# Design review of a nanobody against YoeB

The target was the putative mRNA interferase YoeB from Caballeronia.

Target sequence: MMARGVKFLMPSWSDYHQWRGSDAKIFEKLTGLINECCRSPFTGTGKPEPLKRERAWSRRIDDRNRLVYGVTDDHLVIVRCRGHYADT

Starting nanobody, numbered sequentially and not by an antibody scheme: QVQLVESGGGLVQAGGSLRLSCAASGFTLSNGLMAWFRRAPGKEREFVAYIGLRTGSTEYTDSVKGRFTISRDHAKNTVSLQMNSLRPEDTAVYYCAKGWLEGGKYYIYWGQGTRVTVSA

The predicted pose of the binder on its target:
Amino acid sequence: MMARGVKFLMPSWSDYHQWRGSDAKIFEKLTGLINECCRSPFTGTGKPEPLKRERAWSRRIDDRNRLVYGVTDDHLVIVRCRGHYADT
Amino acid sequence: QVQLVESGGGLVQAGGSLRLSCAASGFTLSNGLMAWFRRAPGKEREFVAYIGLRTGSTEYTDSVKGRFTISRDHAKNTVSLQMNSLRPEDTAVYYCAKGWLEGGKYYIYWGQGTRVTVSA
């Protein structure tokens, strides 16, 4: 399994630090999902799925929050890690 | 304009083989990740395989390991999926996708799909 680095797009960096400071359970879940995605970006916990507008991938943090991410050759790209897109 | 076009689908008997191709236009296959997903009737798209375009690294979903091989051809600007020992459960529309990062934004593009039907 190829190791991937992590890149945060600017909105997600702020959300990541807000979770770190405000909600230990969400932060623990988020960091666990990020680590799992680096090893196995398309299978695993949190129901990995493409968003219907097909702009990125998604895993469930909790009822209200999703990890939205992209995958490149050598990086996991964190697009967003707070909030839930209405994907109907 | 950026496009991904799949080809090579068709009807095949169980145990047979097909080779799918995904041709890229409007960009070069020099970086990022190319993947195949499939959608069986009444189901969501599921991951099949990916290849890193720079490194050549590959991963496969468990149900296709040992039967499917993903490969890249930089000169032809294509990615292929060789599917051997096909089973009826492999029946699906197969889509290729490319993901990459450019200018601080993540992009993913999908092809329109090619249909594979595996008869018992």

All structures and binding outcomes here were computed, and none was tested by experiment.

## CDR3 and CDR2 at the target's R55, W57 and D73

The first mutant, I108Q, changed a CDR3 isoleucine that lay against the target's R55 and W57. Once it was introduced, the binder was predicted to bind far more loosely. The mutant could not be placed reliably on the target. In these surroundings, a polar amide was probably a poor substitute for hydrocarbon beside the tryptophan ring. The starting design remained the template, the best design so far and the parent of the next mutant.

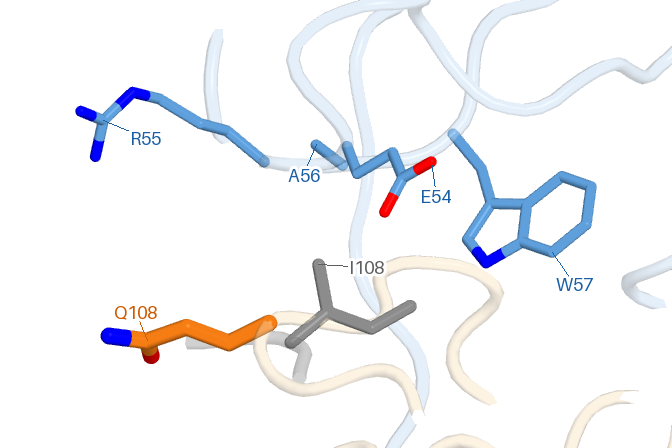
I108Q laid onto the template's pose near target residues E54, R55, A56 and W57, with the old side chain gray, the new one orange and the target blue. These views use one predicted model apiece and draw its polar contacts as dashes; the description keeps to bonds found in a majority of the models.

R54S shortened a CDR2 arginine that formed a salt bridge with the target's D74 and hydrogen-bonded through its backbone to D73. What it did, basically, was leave predicted binding about as it was, and the template was retained. Serine gave up the salt bridge but kept the backbone bond, which suggested that the charge pair contributed little.

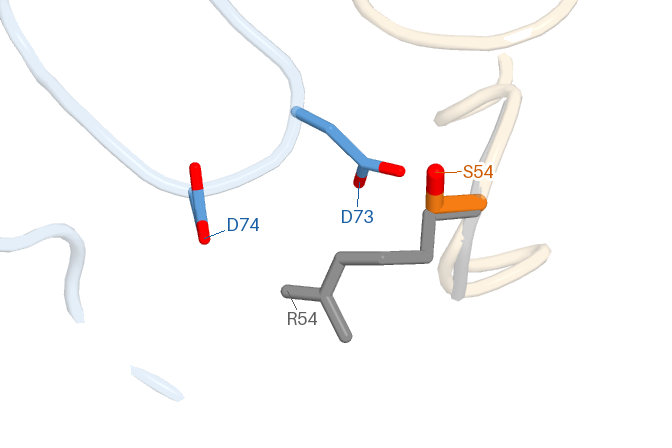
R54S beside the target's D73 and D74.

G32Y/L101F/I108D altered a CDR1 glycine that grazed the target's D73, a CDR3 leucine resting on V77, and the isoleucine over R55 and W57. The resulting design was modelled as a far looser binder than the template and was dropped. No dependable complex emerged. A charge at position 108 may have been costly next to W57, but the effects of the three mutations could not be separated.

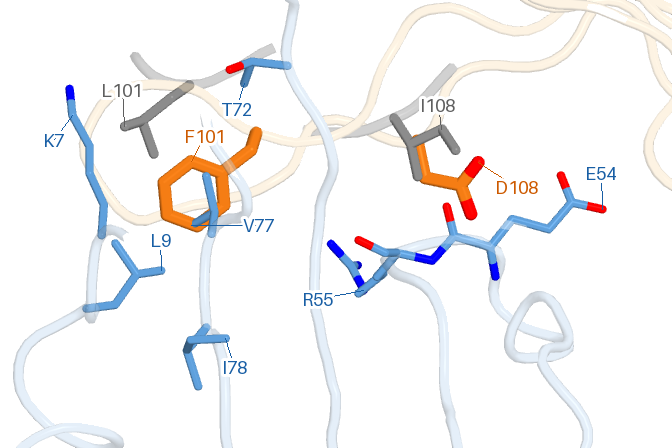
L101F and I108D laid onto the template's pose, with target residues including K7, L9, R55 and V77.

## CDR1 and CDR2 around the target's R4 and D73

G52Y put an aromatic ring on a CDR2 glycine that had only marginal contact with the target's D73. For predicted binding, the mutation was severely detrimental, and glycine stayed. The mutant had no well-defined binding position. There may have been no room for the ring, or the loop may have needed a backbone shape that glycine adopts most easily.

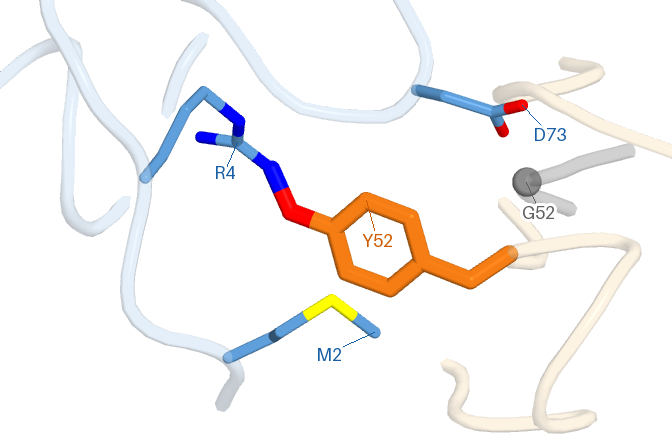
G52Y with the target's M2, R4 and D73.

Y50W/G52V/S57I lay entirely in CDR2. The binder's Y50 had hydrogen-bonded to the target's R4 and leaned on P41 and F42, while G52 and S57 only brushed D73. With these mutations in place, the binder was expected to hold the target much more loosely, and none was kept. Its placement was too uncertain to yield contacts. Loss of G52 was a plausible cause, given the previous mutant, although tryptophan also removed the hydroxyl of Y50.

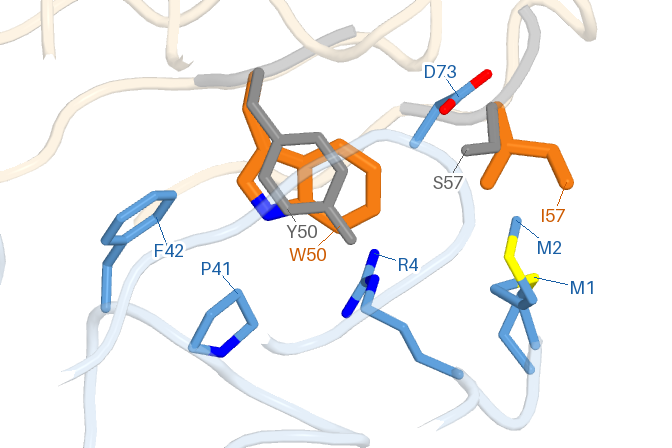
Y50W and S57I among target residues including R4, P41, F42 and D73.

G32R/T55A/Y106I reached all three CDRs. G32 had sat at the edge of the target's D73, while T55 pressed against that aspartate and hydrogen-bonded to it through both backbone and side chain. Y106 had covered the target's A56, G70 and V71 and bonded to the V71 backbone. The combination sharply reduced predicted binding and was discarded. It gave no trustworthy arrangement on the target. Losing two bonding hydroxyls and a broad ring could have explained this, but no single mutation was isolated.

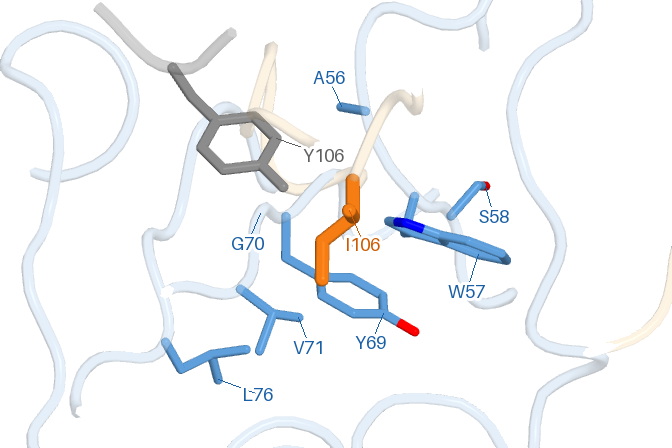
Y106I laid onto the template's pose, with target residues including A56, W57, G70 and V71.

G32D placed a carboxylate where the binder's glycine had skimmed the target's D73. The result was computed to be about as tight a binder as the template, which stayed unchanged. Aspartate also scarcely reached D73. Elsewhere, the binder's F47 met the target's T43 and I108 met A56, while Y106 stopped resting on V71. Position 32 seemed peripheral enough to tolerate a like charge near D73.

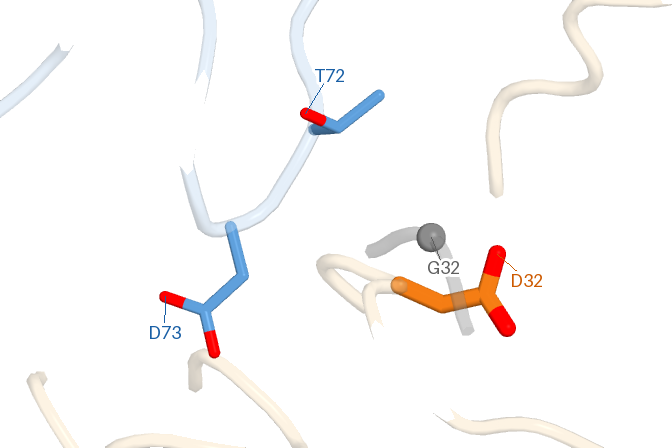
G32D near the target's T72 and D73.

T55S removed a methyl group from the threonine that touched the target's D73 and bonded to it through backbone and hydroxyl. For predicted binding this was beneficial, and the mutant became the template. Serine kept the side-chain hydrogen bond, though the other contacts with D73 were absent from this model. The binder's F47 reached the target's T43, L101 reached T72, and Y106 exchanged its packing against V71 for a hydrogen bond to W57. The hydroxyl was probably the useful part, and the smaller side chain may have let the binder settle differently.

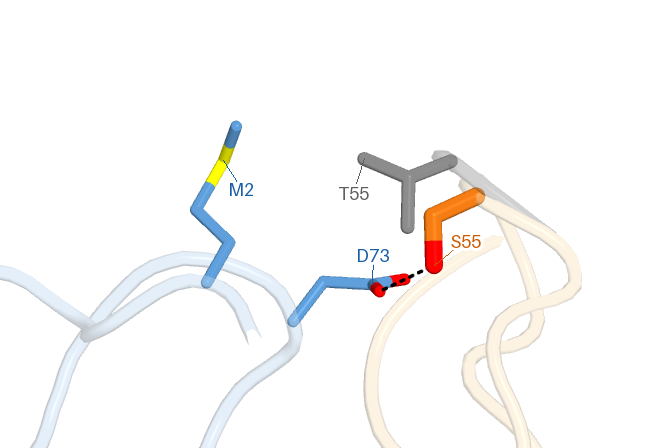
T55S with the target's M2 and D73.

L53F enlarged a CDR2 leucine whose backbone hydrogen-bonded to the target's D73. Once phenylalanine was installed, the binder was predicted to bind more loosely, so leucine was retained. The backbone bond gave way to a glancing contact. The binder's L101 also lost the target's T72, and Y106 returned to V71 at the expense of its bond to W57. This particular ring may have nudged the loop out of position, though that did not establish a general limit on size.

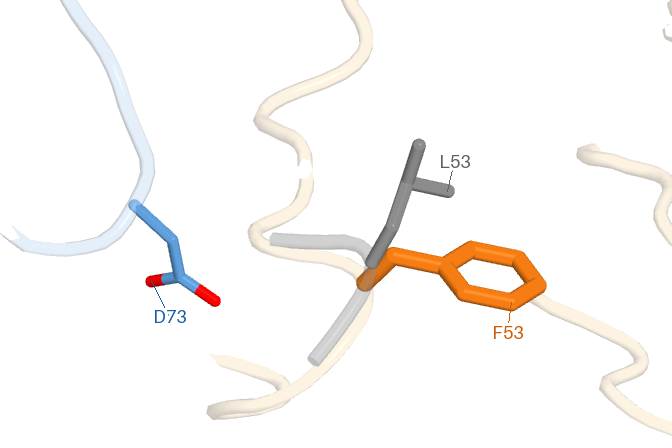
L53F next to the target's D73.

G32S added a small polar side chain to the CDR1 glycine on the fringe of the target's D73. Its effect was to boost predicted binding, and it joined T55S in the template. Serine still made only faint contact with D73, and the binder's L101 lost its contact with the target's T72. The contacts did not explain the gain.

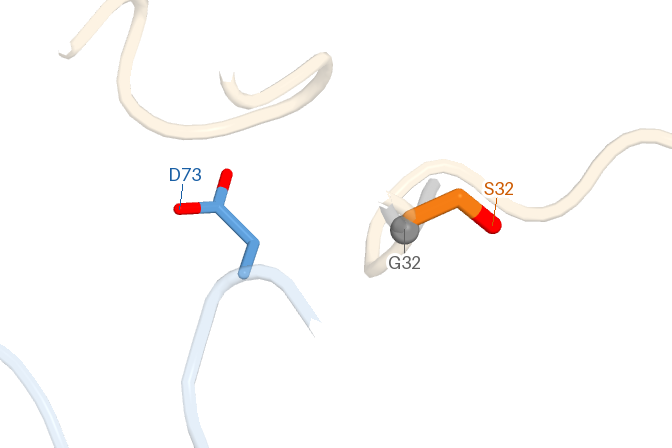
G32S next to the target's D73.

## CDR3 across the target's F42, R55 and W57

I108S shrank the isoleucine that now lay across the target's R55, A56 and W57 and shared a backbone-to-backbone hydrogen bond with R55. The mutant was modelled as a much looser binder than the template and was set aside. Serine bonded to R55 through its own backbone and added a side-chain bond to the R55 backbone, but it lost the packing against all three residues. Among other shifts, the binder's L33 left the target's V71 and F47 left T43. An extra hydrogen bond apparently could not make up for uncovering this patch.

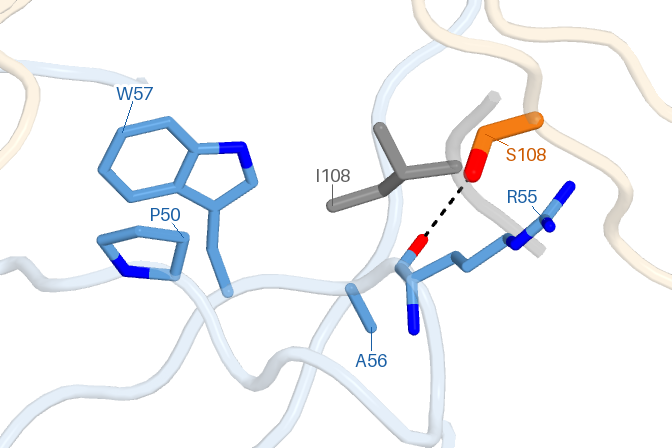
I108S with the target's P50, R55, A56 and W57.

Y107Q replaced the neighbouring tyrosine, which rested against the target's R55. For predicted binding the mutation was roughly neutral, and the template kept its tyrosine. Glutamine preserved the contact and added a hydrogen bond to R55, while the binder's L33 lost the target's V71 and L101 lost L9. The ring appeared dispensable, and the gains and losses may have cancelled.

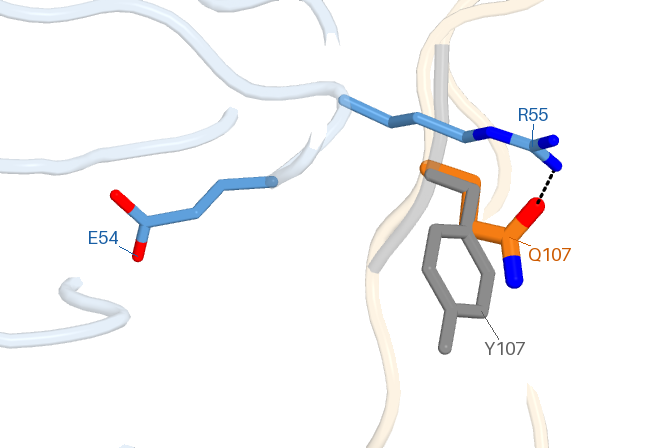
Y107Q beside the target's E54 and R55.

G99Q gave a side chain to a CDR3 glycine that had no consistent contact with the target. Once it was made, the binder was predicted to bind more tightly, and the mutant became the template. Glutamine lay against the target's F42 and hydrogen-bonded to W57. The binder's L101 moved from the target's L9 to K7, Y106 lost its bond to the V71 backbone, and Y107 left R55. Filling unused space beside two aromatic residues probably outweighed those losses.

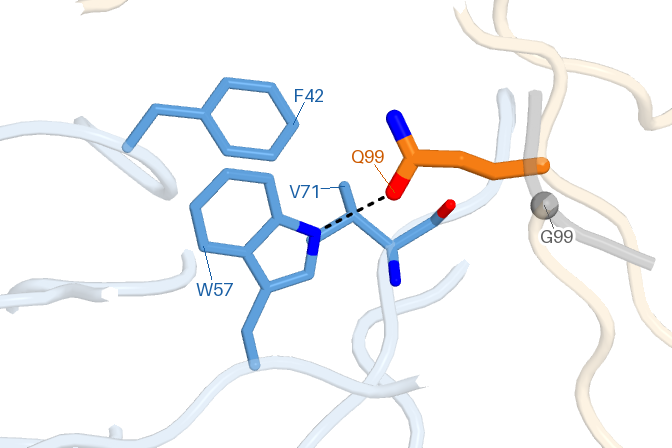
G99Q with the target's F42, W57 and V71.

G52P/L101F/Y106L changed the CDR2 glycine bordering the target's D73, the leucine on K7 and V77, and the tyrosine over A56, G70 and V71. What the set did was greatly reduce predicted binding, so the template stood. The binder shifted on the target. P52 made no lasting contact, F101 touched K7, L9 and V77, and L106 reached only G70 and V77. The binder's N31 and L53 lost their backbone bonds to D73, and L33 gained one but left the target's F42. Proline may have distorted CDR2 while leucine covered less of the tyrosine's site, but their shares of the loss were unknown.

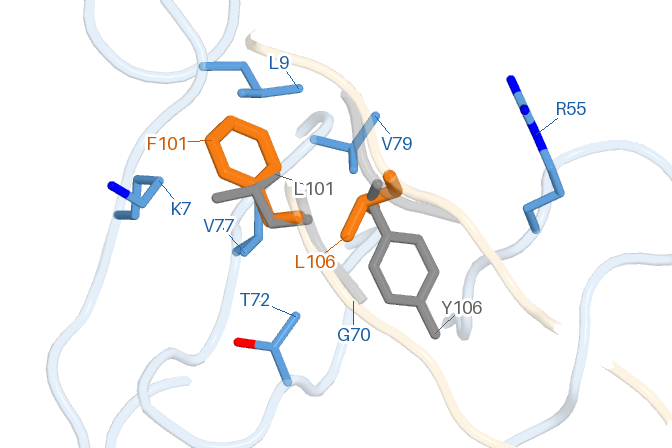
Y106L and L101F among target residues including K7, L9, G70 and V77.

L53W/Q99M/I108Q replaced the leucine whose backbone bonded to the target's D73, the glutamine at F42 and W57, and the isoleucine that touched R55 and bonded to it through the backbone. The resulting design was a tighter predicted binder than the template and took its place. W53 kept the bond to D73, and M99 stayed on F42 without bonding to W57. Q108 kept its R55 contacts, added A56 and now supplied a hydrogen bond to W57. The binder's Y106 regained its bond to the V71 backbone and reached T72, while Y109 met R55.

I108Q alone had been very damaging in the starting design, so its effect seemed to depend on context. Methionine at 99 may have provided nonpolar cover that glycine could not, leaving Q108 free to act as the polar partner of W57. Likewise, tryptophan at 53 preserved a bond that phenylalanine had lost. No mutant separated the three contributions.

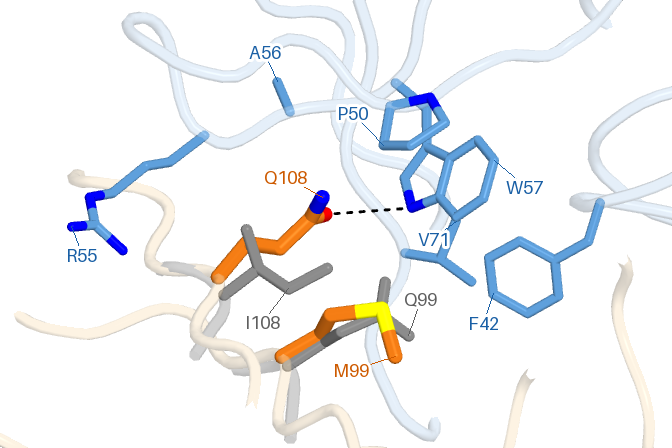
I108Q and Q99M with target residues including F42, R55, A56 and W57.

M99I exchanged the methionine lying against the target's F42 for a branched hydrophobic residue. For predicted binding this was strongly detrimental, and methionine stayed. No reliable bound structure was obtained. Glutamine and methionine are both long and flexible, whereas isoleucine branches next to the backbone and may have crowded its neighbours or bent the loop. Shorter reach alone was an unlikely cause, since glycine had allowed a defined complex.

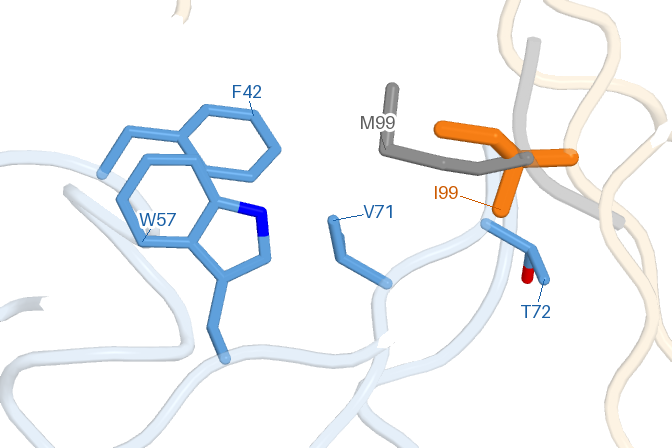
M99I with the target's F42, W57, V71 and T72.

## The interface as a whole

The best design carried G32S/L53W/T55S/G99M/I108Q. It was predicted to bind far better than the starting nanobody, and its interface was modelled with confidence.

Final sequence: QVQLVESGGGLVQAGGSLRLSCAASGFTLSNSLMAWFRRAPGKEREFVAYIGWRSGSTEYTDSVKGRFTISRDHAKNTVSLQMNSLRPEDTAVYYCAKMWLEGGKYYQYWGQGTRVTVSA

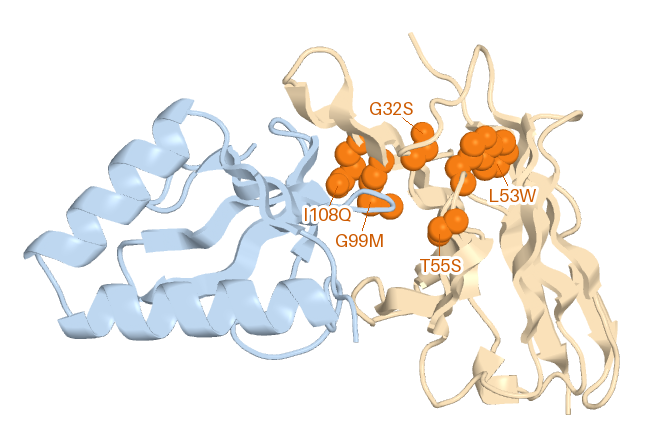
The whole final complex, with the target pale blue, the binder pale orange and the side chains that differ from the start as orange spheres.

The predictions favored hydrophobic and aromatic cover over the target's F42 and W57, supplied by the binder's L33, F37, F47, Y50, M99 and W110, with Y50 also bonding to R4. Of these positions, only 99 was varied alone, and it did best with a long side chain unbranched near the backbone. Position 108 needed enough bulk to lie along the target's R55 to W57 strand. Isoleucine served, and glutamine did so only in the later template, alongside M99 and W53. The binder's Y106 covered the target's A56 and G70 to T72, and L101 covered K7 and V77. Both were replaced only in combinations, all of which fared badly.

At the target's D73, the predictions favored backbone hydrogen bonds from binder positions 31 and 53 to 55, a small hydroxyl side chain at 55 and serine nearby at 32. The side chains at 54 and 107 appeared replaceable. The models argued against replacing G52, although only tyrosine was tried there alone, and against phenylalanine at 53, isoleucine at 99, and serine or possibly aspartate at 108.